# A minibinder at the strand edge of a Deinococcus antioxidant protein

The starting design was a 65-residue minibinder set against a Deinococcus protein of the alkyl hydroperoxide reductase/thiol-specific antioxidant/Mal allergen family.

Target sequence: MLSTLVALTALQVAPPLRVRDDAGRARLVKPTTRPLLLSFWATWCPPCREELPRLAEAARGGRVQVLAVNYGESPAQVRAYLKRAGLGALPVAFAGPAELNAWPLPGLPASALVDTRGALKAVQYGPLGAAQLKRWLDALPR

Starting design: MKIFNIEIEAVDEKGRRWYRLKKLKAPDSTTNFDAMKVAVEYVRREEKRLHMPFKLINIWVEEEQ

This is the structural model for those sequences.
């Protein structure tokens, strides 16, 4: 059926991205059945914070899977911030400089679009506005 | 050989839009990430040639089938 193809061709995104959960457990980010929107952010980054509600809306919209990758902060700090902001349901993972070294991220915020095969399709430098997100979604296969 | 169609969007220091569509012919082993790096290097060379910094906004990479 599909298990062999999925297991052999979609083991991880490219370039590889290693993240940690709230407990510090490491995992590789894997392709999903929908395109993956990666957002790289930190609580000390005002334009990052300003875009988070749009990311949460995109996650609910069903066109992409969203993962907000927090840069270098503790899970407790990040979760407290998200709760205060009304964004407790936002999918979040944690990474530091070592995990993000291979990604083309000269600063925050940045966003990346990964297709269902794990291939990096696009990078947005700076805030991901609604118009650009719409362009990305419109360019994806249905 | 494979072909990538690469869309690059940036702004110059005066806020004016800088936009390019590039075609990259590359070995079959080339990944989208490799093509993305070539696009970034192209922008860096253009900044140097024009003595004008760009703020990268977006890069889109599409492998031609």
């Amino acid at each position: 059926m599909l298990s062999t193809l999925v297991a052999l061709t979609a083991l991880q995104v490219a370039p590889p991205l290693r993240v940690r959960d709230d407990a510090g457990r490491a995992r590789l980010v894997k392709p999903t059945t929908r395109p993956l929107l990666l957002s790289f952010w930190a609580t000390w980054c005002p334009p990052c914070r300003e875009e988070l509600p749009r990311l949460a809306e995109a996650a609910r919209g069903g066109r992409v899977q969203v993962l907000a990758v927090n840069y270098g902060e503790s899970p407790a700090q990040v979760r407290a911030y998200l709760k205060r902001a009304g964004l407790g349901a936002l999918p979040v993972a944690f990474a530091g400089p070592a995990e993000l070294n291979a990604w083309p991220l000269p600063g925050l915020p940045a966003s990346a679009l990964v297709d269902t095969r794990g291939a990096l399709k696009a990078v947005q430098y700076g805030p991901l506005g609604a118009a650009q997100l719409k362009r990305w979604l419109d360019a994806l296969p249905r | 050989m494979k072909i990538f169609n690469i869309e690059i969007e940036a702004v110059d220091e005066k806020g004016r839009r800088w936009y390019r569509l590039k075609k990259l012919k590359a070995p079959d082993s080339t990944t989208n990430f490799d093509a993305m790096k070539v696009a970034v290097e192209y922008v860096r060379r253009e900044e140097k040639r024009l003595h004008m910094p760009f703020k990268l906004i977006n890069i889109w990479v599409e492998e031609e089938q």

The binder's third strand lay alongside a target strand, with binder Ile57, Ile59 and Val61 forming backbone hydrogen bonds to target Tyr125, Val123 and Lys121, respectively. Binder Trp60 rested among target Leu113, Lys121, Ala122, Trp136 and Ala139, while binder Glu62 made a salt bridge to that same lysine. The binder's helix added contacts through Asn32, Phe33 and Met36.

All structures and binding effects here are model predictions, and experiments might show otherwise.

## 1. Glutamate 13 to leucine, methionine 52 to arginine

Changing binder glutamate 13 to leucine and methionine 52 to arginine gave a design predicted to bind more tightly than the start. Neither loop position had a lasting contact with the target before or after, so the contacts did not explain the gain. Both substitutions were carried forward.

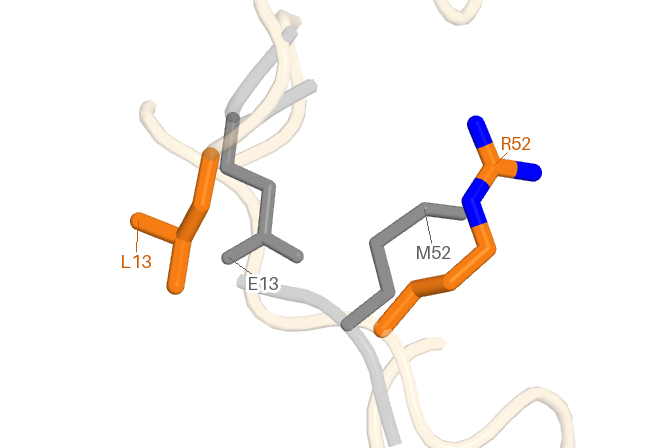
Glutamate 13 to leucine and methionine 52 to arginine, with old side chains gray and new ones orange; target residues, blue in close-ups, are too distant to appear. Here and below, any dashes link polar atoms that lie close in one sampled model; the text counts only contacts that most of the models share.

## 2. Tryptophan 60 to arginine, valine 61 to lysine

With tryptophan 60 changed to arginine and valine 61 to lysine, the binder was predicted to bind far worse than the best design so far. It could no longer be placed reliably on the target, and the pair was dropped. Replacing a large ring in a mostly nonpolar site and adding positive charges near target Lys121 were both plausible causes.

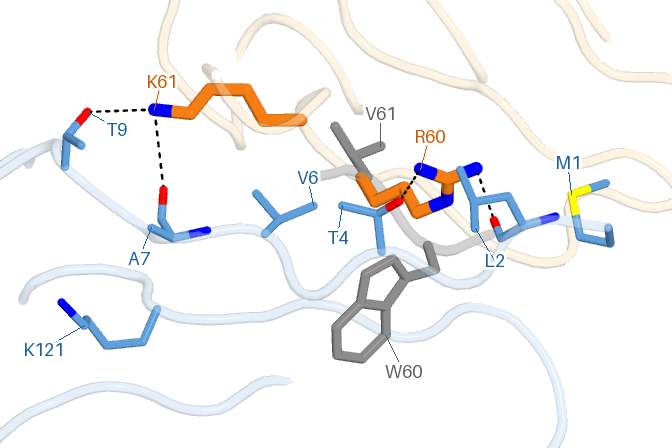
Tryptophan 60 to arginine and valine 61 to lysine, with target residues including Met1, Leu2, Val6 and Lys121.

## 3. Valine 11 to tyrosine

Valine 11 to tyrosine made a far stronger predicted binder and was carried forward. Neither side chain, on the binder's first strand, touched the target steadily. Elsewhere, binder Phe33 gained contact with target Trp103 and Leu120, and binder Met36 with target Pro104, while binder Leu56 and Ile59 lost their packing against target Tyr125. The effect may have been indirect, through better seating of the helix.

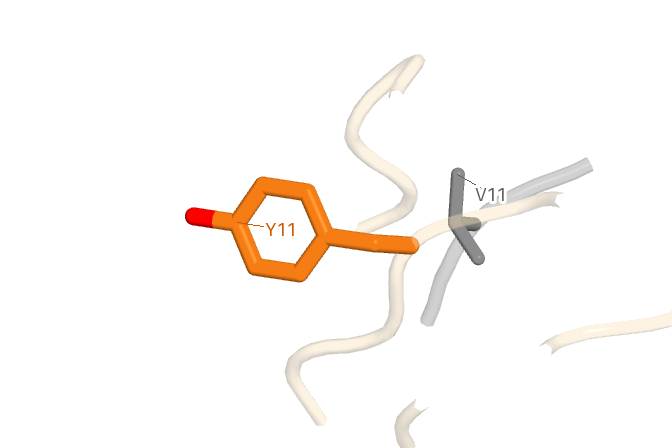
Valine 11 to tyrosine, with no target residue near enough to be drawn.

## 4. Lysine 55 to isoleucine

Lysine 55 to isoleucine appeared to compromise modelled binding severely and was discarded. The lysine, on the binder's third strand, had only grazed target Tyr125 and Gly126, yet the variant had no dependable bound arrangement. Such faint contacts did not account for so large a loss.

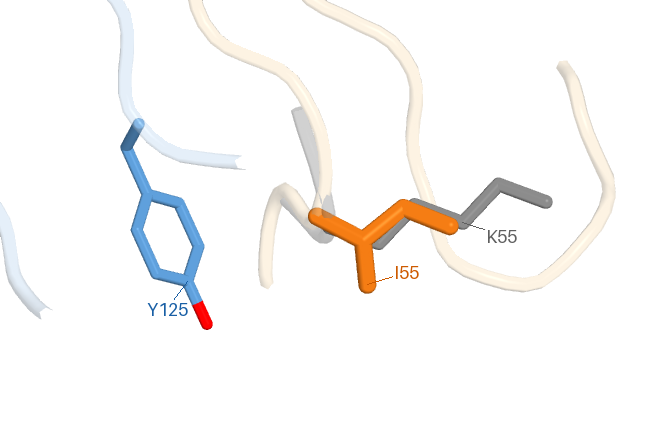
Lysine 55 to isoleucine near target Tyr125, with the variant overlaid on the earlier design's pose.

## 5. Phenylalanine 33 to tyrosine, isoleucine 59 to valine

For phenylalanine 33 to tyrosine with isoleucine 59 to valine, the computed result was a loss in binding, and neither was kept. The tyrosine hydrogen-bonded to the backbone of target Ala102 but gave up target Trp103 and Leu120, and binder Lys37 and Val40 lost target Pro104. Binder Val59 retained the backbone pairing with target Val123. The new polar bond may not have repaid the lost packing, although the smaller valine could also have contributed.

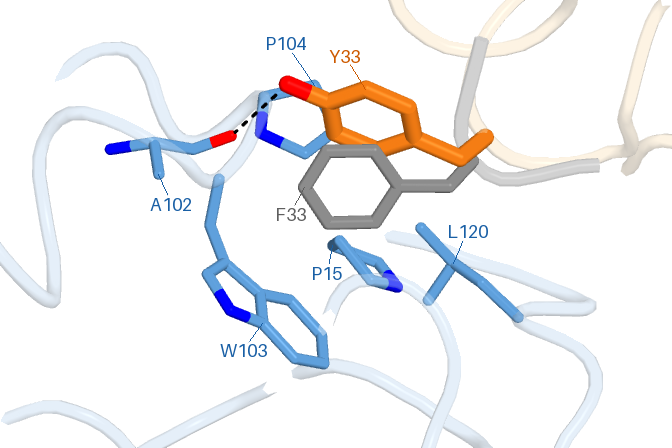
Phenylalanine 33 to tyrosine among target Pro15, Ala102, Trp103, Pro104 and Leu120.

## 6. Methionine 36 to tyrosine, valine 40 to isoleucine

Following methionine 36 to tyrosine and valine 40 to isoleucine, the target was expected to be bound far worse than by the best design so far. Binder Tyr36 formed a hydrogen bond to target Tyr125 but lost target Leu120 and Ala122. Binder Ile40 merely brushed that target tyrosine, whereas valine had rested against target Pro104 and Pro106. The larger pair, which was rejected, may have kept the helix from settling.

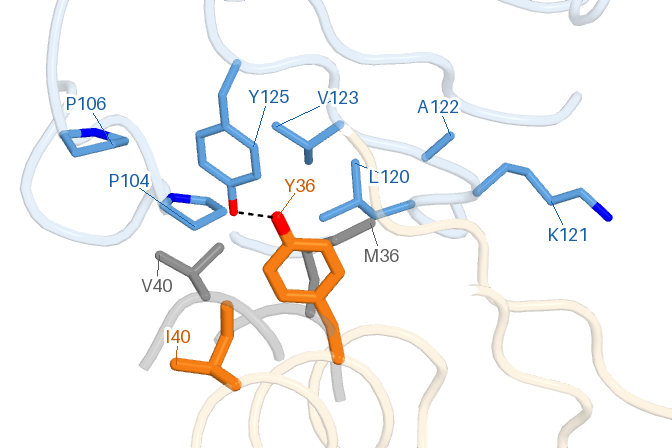
Methionine 36 to tyrosine and valine 40 to isoleucine, with target residues including Pro104, Pro106, Leu120, Val123 and Tyr125.

## 7. Asparagine 32 to histidine, glutamate 62 to leucine

Asparagine 32 to histidine with glutamate 62 to leucine gave a much looser predicted binder and was set aside. The histidine hydrogen-bonded to the target backbone at Lys121 instead of Leu120, and the leucine could not form the salt bridge. The whole binder shifted, its Met36 leaving target Pro104, Leu120 and Ala122 and meeting Pro106. Either substitution could have driven the move.

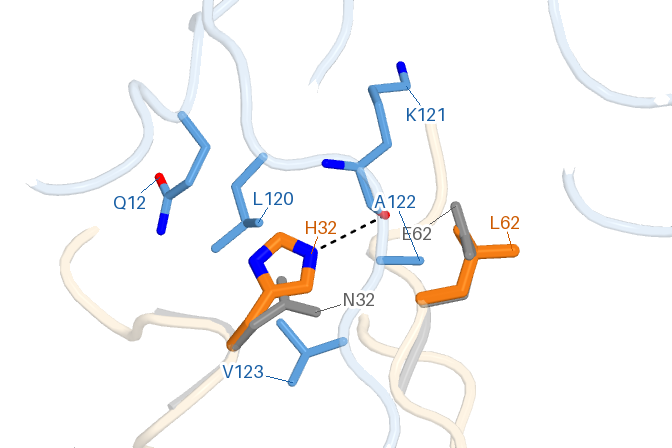
Asparagine 32 to histidine and glutamate 62 to leucine near target Gln12 and Leu120 through Val123, with the old binder overlaid on the new pose.

## 8. Threonine 31 to isoleucine, valine 40 to leucine

Threonine 31 to isoleucine and valine 40 to leucine together weakened predicted binding sharply and were not retained. Binder position 31, in a loop, stayed at the fringe of the interface. Binder Leu40 only skimmed target Pro104 and Tyr125, while binder Met36 and Lys37 also lost their hold on that proline. Poorer helix packing was a likely cause, though the round isolated neither change.

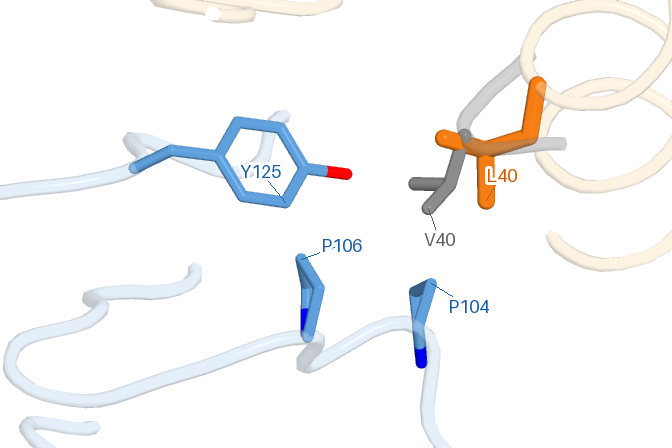
Valine 40 to leucine beside target Pro104, Pro106 and Tyr125.

## 9. Methionine 36 to aspartate

Methionine 36 to aspartate made a far weaker binder in the model, so methionine stayed. The aspartate kept contact with target Val123 and hydrogen-bonded to target Tyr125, but no longer reached target Pro104, Leu120 or Ala122. Together with round 6, this suggested that the patch suited a flexible, nonpolar chain better than a short charged group or a rigid ring.

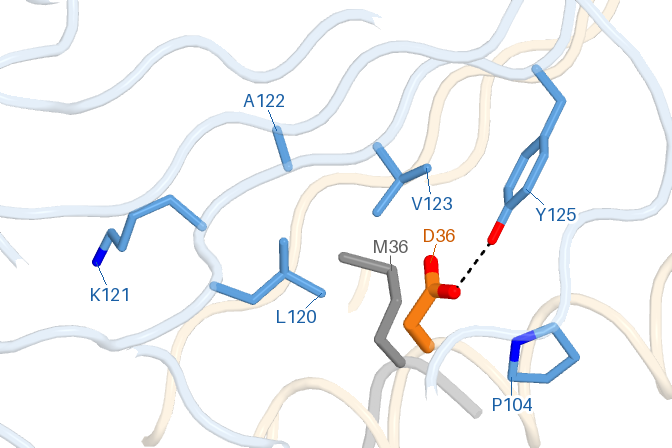
Methionine 36 to aspartate with target Pro104, Leu120 through Val123, and Tyr125.

## 10. Leucine 56 to lysine

For leucine 56 to lysine, the computed result was near parity with the best design so far, which remained unchanged. Both side chains lay against target Gln124 from the binder's third strand. The hydrocarbon portion of lysine could presumably stand in for leucine beside this polar neighbour.

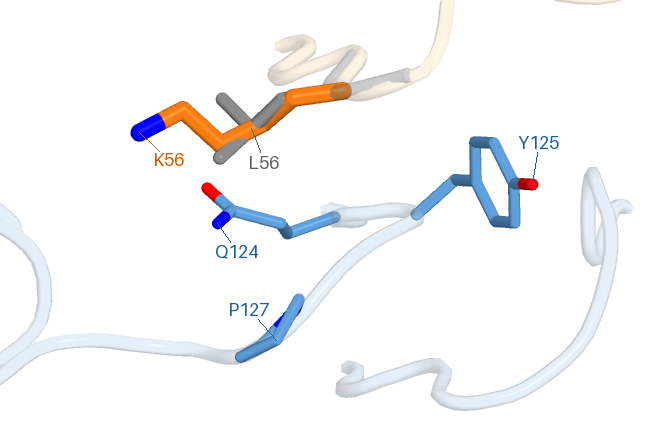
Leucine 56 to lysine near target Gln124, Tyr125 and Pro127.

## 11. Glutamate 62 to aspartate

Glutamate 62 to aspartate brought a large loss in predicted binding and was dropped. The salt bridge to target Lys121 survived, but binder Phe33 lost target Leu120, and binder Val40 lost target Pro104 and Pro106. Holding the bridge with a shorter side chain may have tilted the helix away.

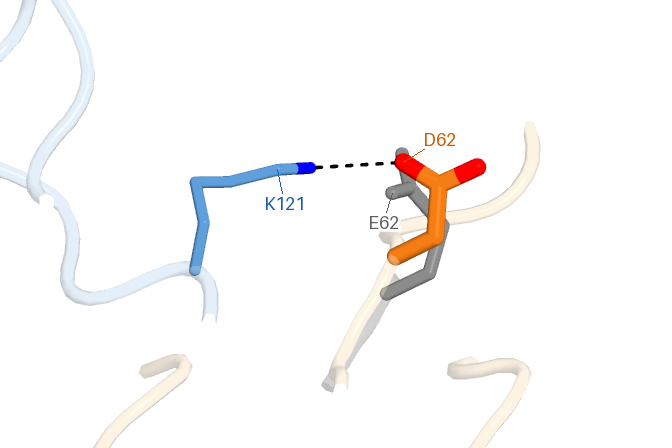
Glutamate 62 to aspartate beside target Lys121.

## 12. Isoleucine 57 to leucine, glutamate 62 to aspartate

After isoleucine 57 to leucine and glutamate 62 to aspartate, the target was expected to be held far less well, and neither was adopted. Binder Leu57 kept the backbone bond to target Tyr125 but not the packing against it, which binder Leu56 and Ile59 took up. The salt bridge persisted, while the helix lost contacts with target Pro104, Ala119 and Leu120. Because aspartate alone had already been so costly, the leucine's effect remained unclear.

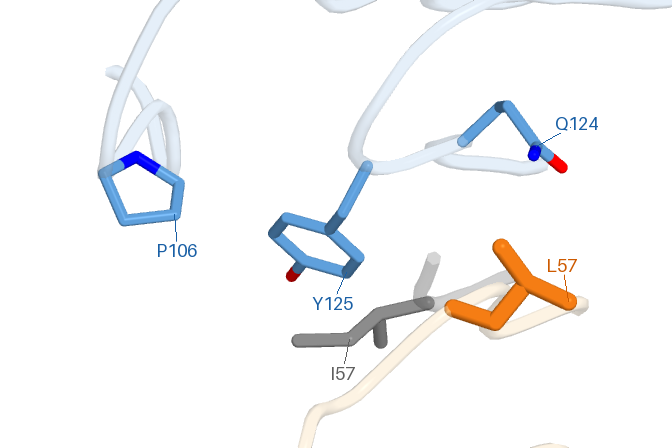
Isoleucine 57 to leucine with target Pro106, Gln124 and Tyr125.

## 13. Phenylalanine 33 to leucine, valine 40 to asparagine

Phenylalanine 33 to leucine with valine 40 to asparagine was predicted to bind much more loosely and went no further. Binder Leu33 retained only target Pro15, binder Asn40 left target Pro104 and Pro106, and binder Arg44 lost its hydrogen bond to the latter's backbone. The pair probably offered too little nonpolar surface to cover this target loop.

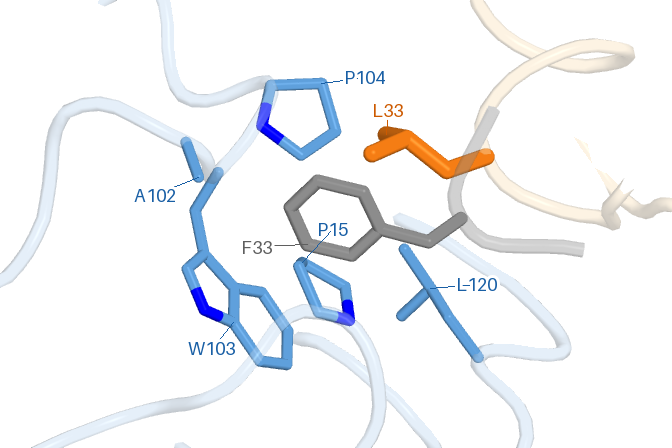
Phenylalanine 33 to leucine among target Pro15, Ala102, Trp103, Pro104 and Leu120.

## 14. Asparagine 58 to leucine

The asparagine 58 to leucine variant bound far worse in the model and was rejected. From the third strand, asparagine had hydrogen-bonded to target Gln124 and leaned on target Trp136. Leucine touched target Gln124 and Gln132 but had no side-chain group to bond with either, suggesting that this site preferred a polar partner.

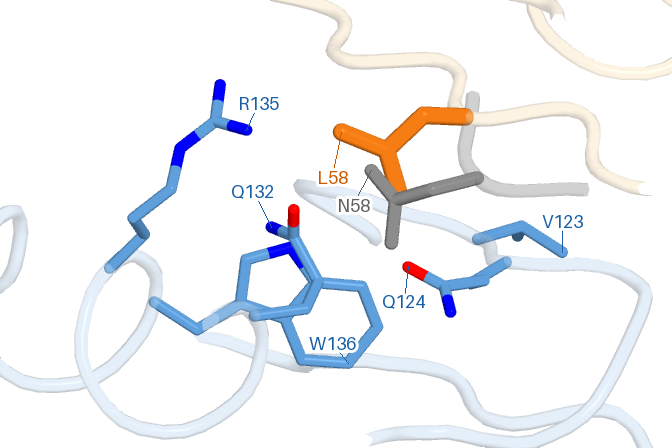
Asparagine 58 to leucine with target Val123, Gln124, Gln132, Arg135 and Trp136.

## 15. Glutamate 62 to tyrosine

Glutamate 62 to tyrosine made a weaker predicted binder, so glutamate remained. The salt bridge to target Lys121 gave way to a glancing contact, which a new touch between binder Thr31 and target Gln12 apparently did not offset. The loss was nevertheless milder than with aspartate, so charge alone could not explain this position; reach probably mattered too.

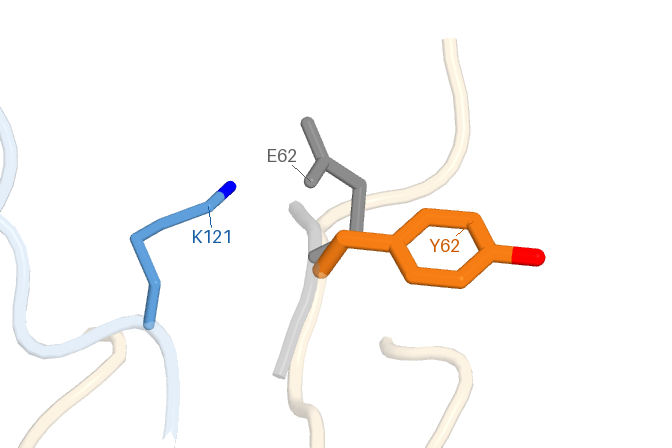
Glutamate 62 to tyrosine beside target Lys121.

## 16. Tryptophan 60 to valine

Tryptophan 60 to valine greatly impaired computed binding and was discarded. The indole had spanned target Leu113, Lys121, Ala122, Trp136, Ala139 and Leu140, and without it the binder's placement became uncertain, as in round 2. Since valine is also nonpolar, the breadth of the ring was probably what counted.

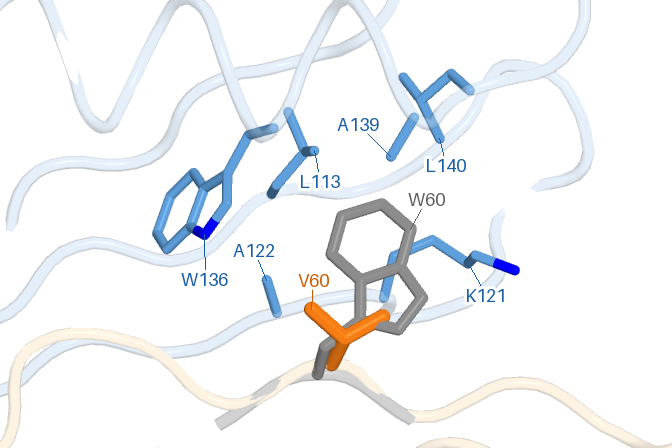
Tryptophan 60 to valine, overlaid on the earlier design's pose, among target Leu113, Lys121, Ala122, Trp136, Ala139 and Leu140.

## What the target asked of a binder

The best design overall came from round 3 and combined valine 11 to tyrosine, glutamate 13 to leucine and methionine 52 to arginine. It was predicted to bind far better than the start, with a confidently modelled interface.

Final design: MKIFNIEIEAYDLKGRRWYRLKKLKAPDSTTNFDAMKVAVEYVRREEKRLHRPFKLINIWVEEEQ

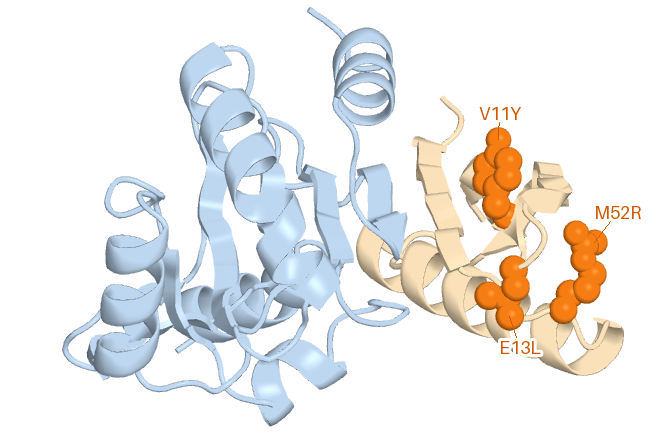
The final complex, with the target pale blue, the binder pale orange and side chains that differ from the start as orange spheres.

The predictions favored a binder strand paired through the backbones of Ile57, Ile59 and Val61 with the target's strand edge. On that binder strand they favored a broad aromatic ring at 60, a hydrogen-bonding amide at 58 and an acid of glutamate's length at 62. Position 56 accepted leucine or lysine, while lysine was preferred to isoleucine at 55 for unexplained reasons.

On the binder's helix, they favored flexible, nonpolar Met36 between the target's proline-bearing loop and its strand. Binder Asn32, Phe33 and compact Val40 also seemed worth keeping, though each was changed only alongside another residue, and binder Lys37 and Arg44 completed the contact with the loop.

The predictions argued against shrinking the tryptophan, shortening the acid or trading the helix's nonpolar packing for a new hydrogen bond. They favored leaving the contact residues intact, with the gains coming from positions that did not steadily touch the target.